Designing a minibinder against a DUF4406 domain-containing protein

The target is a DUF4406 domain-containing protein from Megasphaera.

Target sequence: MKKIYVSHPYGGLADNKKAVEDLLESLVNAETDIAGSTLLSLGCDTKFISPIHVFGALYNVLDYIEGLNMCLTLLSKCDVLLLCGDWQNSKGCMAEYAYAKAKGIPTMYAGGKYD

Starting binder sequence: MDKDDKAVKFLMMLVVYFAEFFLDKSSEEKKEILAKFSEDQDKVVEEFVEEAKKSESLKGFAPYINEKVIDELKEILKEIFKKQ

Computed backbone of the complex, before any changes:
């Protein structure tokens, strides 16, 4: 079982939550390509883990660093980081990427290109 | 690796500090930073790290800076800037 951590901008916005839902639907239906260091088949036994859906309701009550630490704890239990959406413009996504890089957690990109 | 690895924690906090700095910039200012990074990555990263060391949030981590942290930061920024 591979656990795939879905790293997507949130900012407390319902549009970002819906974007993750739409992305996951597309991935399950094999409509969205995955690109990264290594292209992996998602047809095997995998689970998508969305921190937005796990912790998003607490967005307005958690200090930013507390929320980030909770998300990183979850990421530490996952096998792959999947970077999604406009992740390069999200503090949370950048932090998750840095964590994964330092811990040796492989990274993939939703809808991106290798070059 | 140890969960209390202070270098990993510092790298993560450097990236958060960078994100706060960079994302507040105008499109024109972002283009200037990207141009400087493309011209001389080492200089941009060194200057950024020196500024981060002076911040209240990161000055306590300065003893944990090493070549590995700097090299990882460069690679992270290169990937972030790929799609700008």
């Amino acid at each position: 079982m591979k656990k795939i951590y879905v790293s997507h901008p949130y900012g407390g916005l319902a549009d970002n939550k819906k974007a993750v839902e739409d992305l996951l639907e597309s991935l399950v239906n094999a409509e969205t390509d995955i690109a990264g260091s290594t292209l992996l088949s998602l047809g095997c036994d995998t689970k998508f883990i969305s921190p937005i859906h796990v912790f998003g309701a607490l967005y307005n009550v958690l200090d930013y660093i507390e929320g980030l630490n909770m998300c990183l704890t979850l990421l530490s239990k996952c096998d792959v980081l999947l970077l999604c959406g406009d992740w390069q413009n999200s503090k949370g996504c950048m932090a998750e990427y840095a964590y994964a890089k330092a811990k040796g957690i492989p990274t993939m990109y939703a809808g991106g290109k290798y070059d | 690796m140890d969960k209390d690895d202070k270098a990993v924690k510092f790298l993560m906090m450097l990236v958060v500090y960078f994100a706060e700095f960079f994302l507040d910039k105008s499109s024109e200012e972002k283009k200037e930073i990207l141009a400087k990074f493309s011209e001389d990555q080492d200089k941009v990263v060194e200057e950024f790290v020196e500024e981060a060391k002076k911040s209240e949030s990161l000055k306590g981590f300065a003893p944990y800076i090493n070549e590995k942290v700097i090299d990882e930061l460069k690679e992270i920024l290169k990937e972030i800037f790929k799609k700008q």

All structures and outcomes here are computed predictions, and none has been tested in the laboratory.

The starting design is the first reference, the running best against which a mutant is judged. In its first helix, Met12 rests against the target's Leu72. What does M12A do?

Prediction: Modelled binding is greatly improved, and this mutant becomes the reference. Ala12 sits against the target's Ala95, while the binder's Asp5 and Lys9 gain hydrogen bonds to the target's Tyr99 and Asn69, respectively. Removing the long side chain probably lets the helix settle where its neighbours can reach their partners.

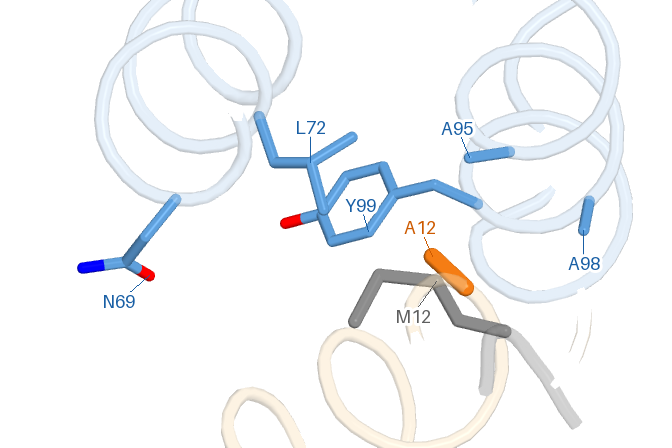
M12A, with the old side chain in gray, the new one in orange, and target residues including Leu72 and Ala95 in blue. These views use one predicted model apiece and draw its polar contacts as dashes; the text counts only contacts that most of the models share.

The binder's Asp5 forms a hydrogen bond with the target's Tyr99 and a salt bridge with its Lys103. What follows from D5Q, which puts a neutral amide there?

Prediction: The computed effect is negative, so Asp5 stays. Gln5 keeps the hydrogen bond but cannot form the salt bridge, which suggests that the charge pairing matters.

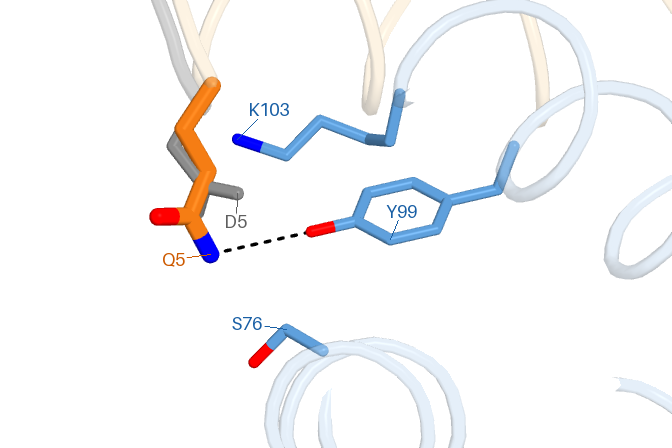
D5Q beside the target's Ser76, Tyr99 and Lys103.

Val8, in the binder's first helix, lies against the target's Tyr99, Ala102 and Lys103. How does the slightly larger side chain of V8I fare?

Prediction: Expected binding is essentially unchanged, and the reference keeps Val8. Isoleucine touches the same residues, so the site seems to accommodate the extra carbon without profiting from it.

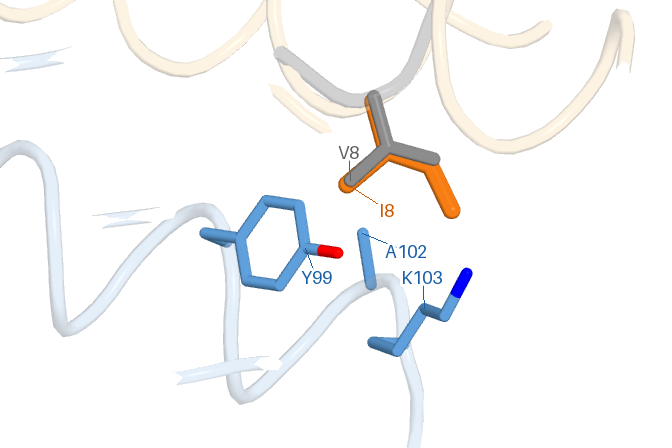
V8I with the target's Tyr99, Ala102 and Lys103.

D5E lengthens the binder's acidic side chain that pairs with the target's Tyr99 and Lys103. Does the length matter?

Prediction: The modelled effect is about neutral, and the edit is not kept. Glu5 retains both the hydrogen bond and the salt bridge, and also leans on Tyr99. Set beside D5Q, this points to charge being more important than length.

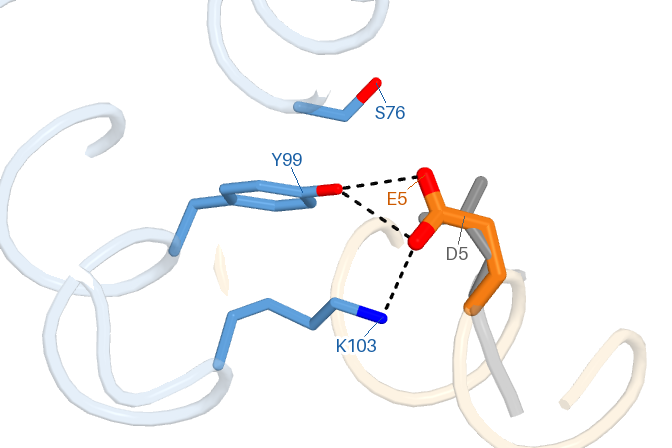
D5E near the target's Ser76, Tyr99 and Lys103.

Further along the binder's first helix, Glu20 lies alongside the target's Lys91 and forms a salt bridge with it. What happens with E20F?

Prediction: Computed binding is sharply reduced, and Glu20 stays. Phe20 still touches Lys91, but the salt bridge is gone. The target's Met94 also loses contact with the binder's Leu23 and meets its Ala19. The likely cost is leaving the lysine's positive charge without its partner.

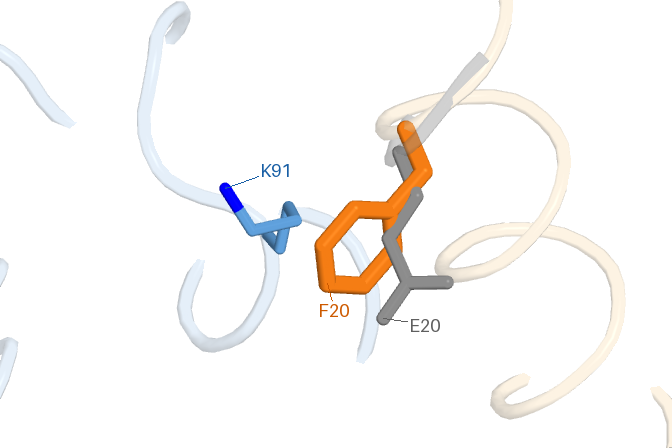
E20F next to the target's Lys91.

Ile76, in the binder's fifth helix, contacts the target's Ala98 and Lys101. What does the more polar ring of I76H bring?

Prediction: Binding is expected to be about unchanged, so the reference stands. His76 keeps Ala98 and trades Lys101 for the target's Tyr97. Elsewhere, the binder's Ser57 reaches the target's Ile65, while its Val15 leaves Ala98. Such gains and losses may roughly cancel.

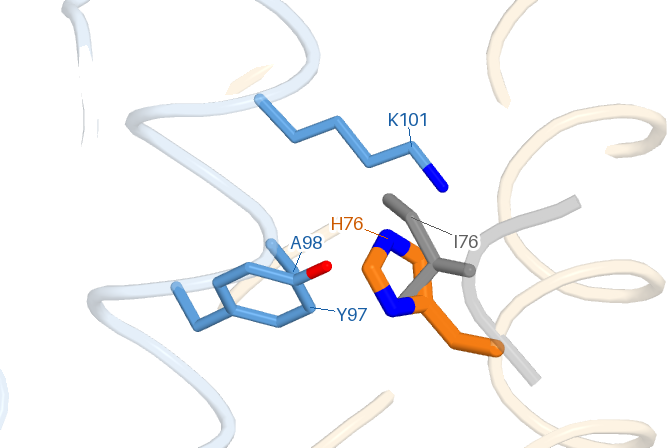
I76H with the target's Tyr97, Ala98 and Lys101.

D5Y puts an aromatic ring in place of the binder's aspartate that bonds with the target's Tyr99 and Lys103. How does this mutant compare?

Prediction: Modelled binding is reduced, and the edit is dropped. Tyr5 lies against Tyr99 and hydrogen-bonds to the target's Thr73, but the aspartate's bonds are lost, as is the contact of binder Met13 with target Asn69. As with glutamine, the missing negative charge is a plausible cause.

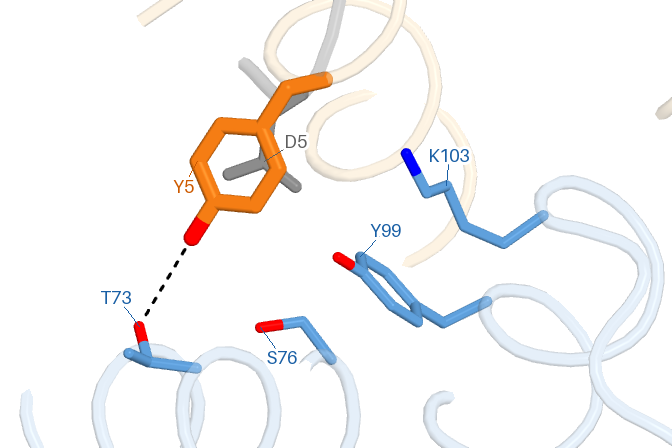
D5Y among the target's Thr73, Ser76, Tyr99 and Lys103.

The binder's Ala12 meets the target's Ala95. What is the effect of A12L, which adds hydrophobic bulk there?

Prediction: The computed effect is strongly negative, and Ala12 stays. Leu12 touches both Ala95 and the target's Leu72, but the binder shifts. Its Asp5 and Lys9 lose their hydrogen bonds to the target's Tyr99 and Asn69, and its Val8 leaves Tyr99. Leucine, like the original methionine, appears too large to let this helix seat well.

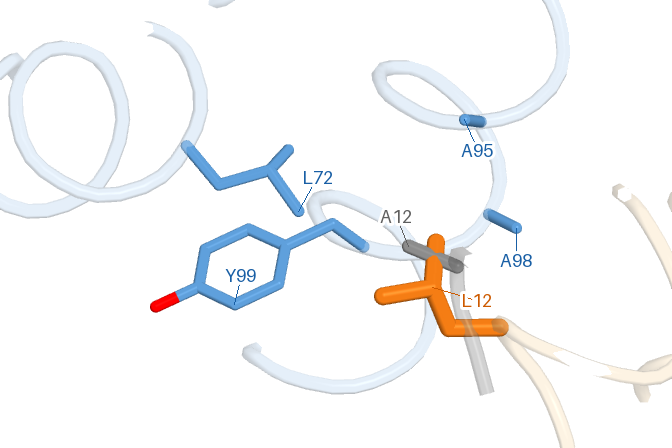
A12L facing the target's Leu72, Ala95, Ala98 and Tyr99.

Leu23, late in the binder's first helix, touches Asn89 in a target loop and Met94 in a target helix. What comes of moving the side chain's branch point with L23I?

Prediction: There is no appreciable change in modelled binding, and the edit is not adopted. Ile23 keeps Asn89 and exchanges Met94 for the target's Ser90. The binder's Ala19 picks up Met94, perhaps compensating.

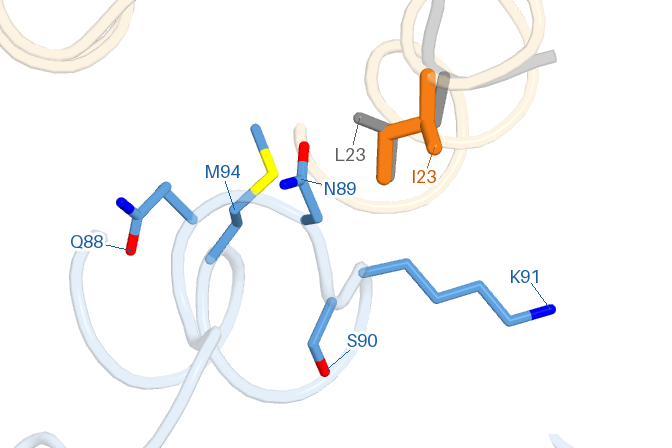
L23I with target residues including Asn89, Ser90 and Met94.

And what if that same binder leucine, next to the target's Asn89 and Met94, becomes aromatic through L23F?

Prediction: Expected binding is improved, making M12A+L23F the reference. Phe23 lies against the target's Asn89 and Ser90, and the binder's Leu11, Ala12 and Ile76 gain contact with the target's Ala98, Leu72 and Tyr97, respectively. Isoleucine reaches the same loop residues without benefit, so the broad, flat ring may fit this surface better.

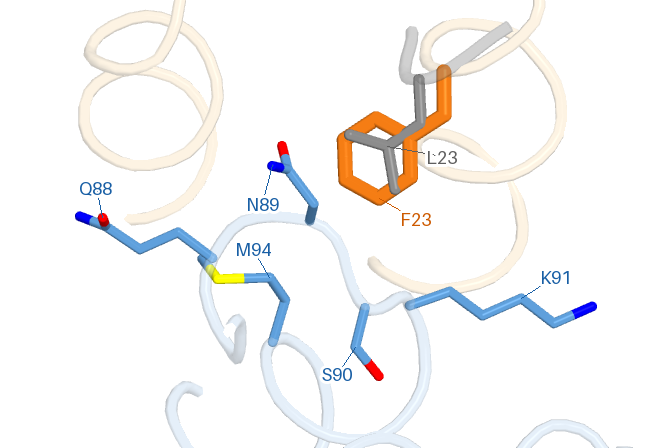
L23F with target residues including Asn89, Ser90 and Met94.

Near the end of the binder's fifth helix, Lys83 touches the target's Gln88. How does K83F turn out?

Prediction: The modelled effect is negative, so Lys83 remains. Phe83 keeps Gln88 and adds the target's Trp87 and Tyr97, yet the contacts just gained by the binder's Leu11, Ala12 and Ile76 disappear. The local aromatic packing may come at the expense of the fit elsewhere.

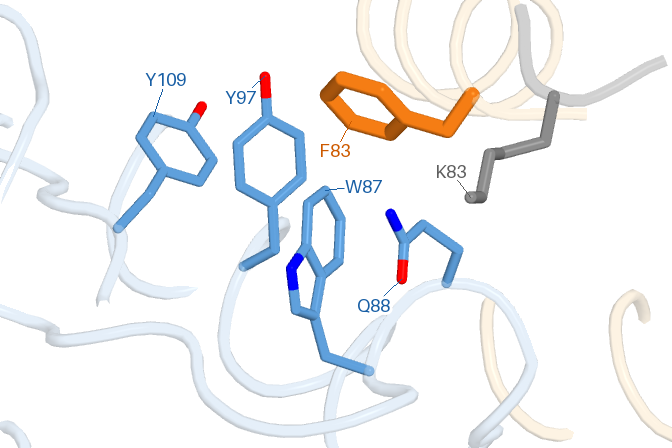
K83F, with the old binder laid onto the new pose, beside the target's Trp87, Gln88, Tyr97 and Tyr109.

Met13 of the binder's first helix rests on the target's Ile65 and Asn69. What does M13Q, polar but similar in length, do?

Prediction: Computed binding is reduced, and the reference keeps Met13. Gln13 holds only Ile65, and among other rearrangements the binder's Lys9 loses its hydrogen bond to Asn69. An amide is probably a poorer neighbour than methionine for the nonpolar Ile65.

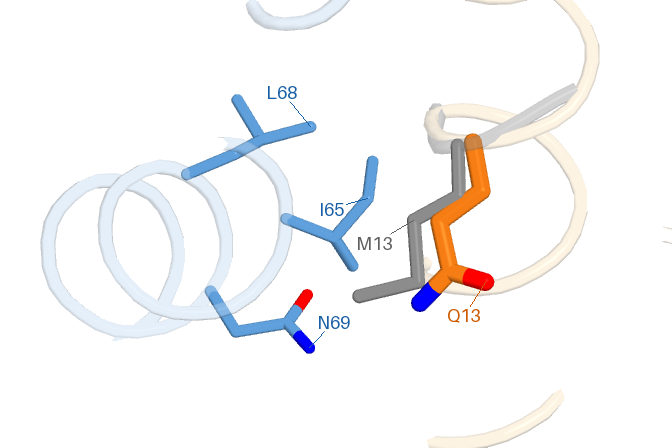
M13Q by the target's Ile65, Leu68 and Asn69.

Leu11, also in the binder's first helix, sits against the target's Ala98. What happens when L11I swaps it for its isomer?

Prediction: The expected effect is large and negative, and Leu11 stays. Ile11 loses Ala98 and only grazes the target's Ala102, while the binder's Ala12 and Ile76 part from the target's Leu72 and Tyr97. Branching close to the backbone likely puts the bulk in the wrong place to reach Ala98.

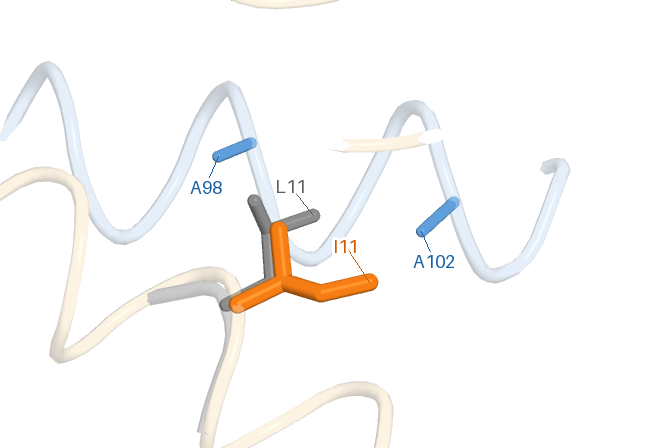
L11I with the target's Ala98 and Ala102.

How does the unbranched chain of L11M fare in place of the binder leucine that meets the target's Ala98?

Prediction: Modelled binding is reduced, though less than with isoleucine, and the reference stands. Met11 still reaches Ala98, but the binder's Ala12 and Ile76 again lose the target's Leu72 and Tyr97. Reach alone seems insufficient, and leucine's shape may help support the surrounding fit.

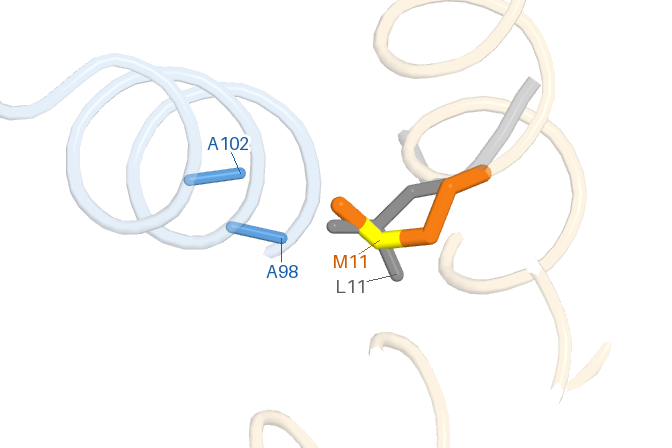
L11M with the target's Ala98 and Ala102.

Lys9 in the binder's first helix hydrogen-bonds to the target's Asn69 and Thr73, and lies along its Asn69, Leu72 and Tyr99. What does K9R, which keeps the positive charge, change?

Prediction: The computed effect is positive, and the reference becomes M12A+L23F+K9R. Arg9 still bonds to Asn69 and Thr73 and touches Leu72 and Tyr99, and it adds a hydrogen bond to the backbone of Asn69. Its guanidinium group can donate hydrogen bonds in several directions, which plausibly outweighs the binder's Ala12 leaving Leu72 and its Met13 leaving Asn69.

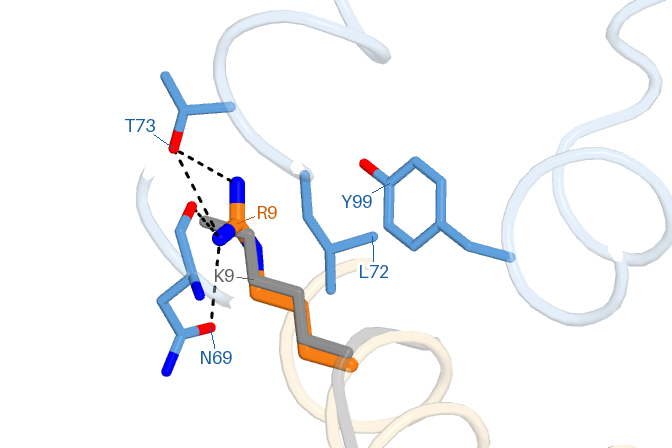
K9R among the target's Asn69, Leu72, Thr73 and Tyr99.

The binder's Phe23 lies against the target's Asn89 and Ser90. What results from the flexible side chain of F23M?

Prediction: Binding is expected to be reduced, so Phe23 is retained. Met23 touches the same residues, so the contacts do not explain the difference. A preference for a rigid ring would fit the results for leucine, isoleucine and methionine alike.

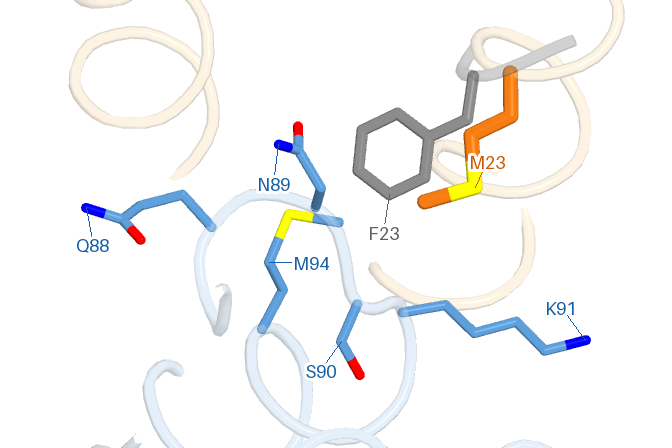
F23M with target residues including Asn89, Ser90 and Met94.

The best design overall is M12A+L23F+K9R. Its predicted binding is greatly improved over the start, and its interface is modelled with confidence.

Final binder sequence: MDKDDKAVRFLAMLVVYFAEFFFDKSSEEKKEILAKFSEDQDKVVEEFVEEAKKSESLKGFAPYINEKVIDELKEILKEIFKKQ

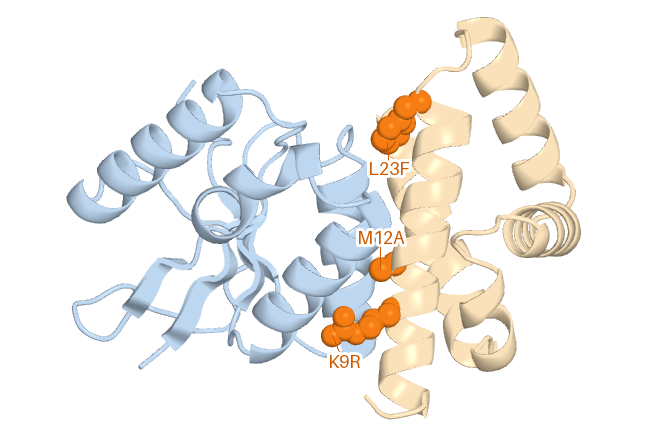
The whole final complex, with the target in pale blue, the binder in pale orange, and the side chains changed by M12A+L23F+K9R as orange spheres.

The predictions favor a binder whose first helix carries most of the interface, with a small residue at its centre: alanine at position 12, facing the target's Ala95. Around it, they favor leucine at 11 against the target's Ala98, methionine at 13 against its Ile65, and arginine at 9 bonding to its Asn69 and Thr73. Further out, they favor aspartate or glutamate at 5 for the target's Lys103, glutamate at 20 for its Lys91, and phenylalanine at 23 on its Asn89 and Ser90 loop. Binder position 8 accepts valine or isoleucine, and position 76, in the supporting fifth helix, accepts isoleucine or histidine.

In the binder, the predictions argue most strongly against bulk at 12, isoleucine at 11 and replacing the acid at 20 with phenylalanine. They also disfavor neutral residues at 5, methionine at 11 or 23, glutamine at 13 and phenylalanine at 83. A side chain that touches more of this target can still lower predicted binding, so each edit is best judged together with what happens to its neighbours.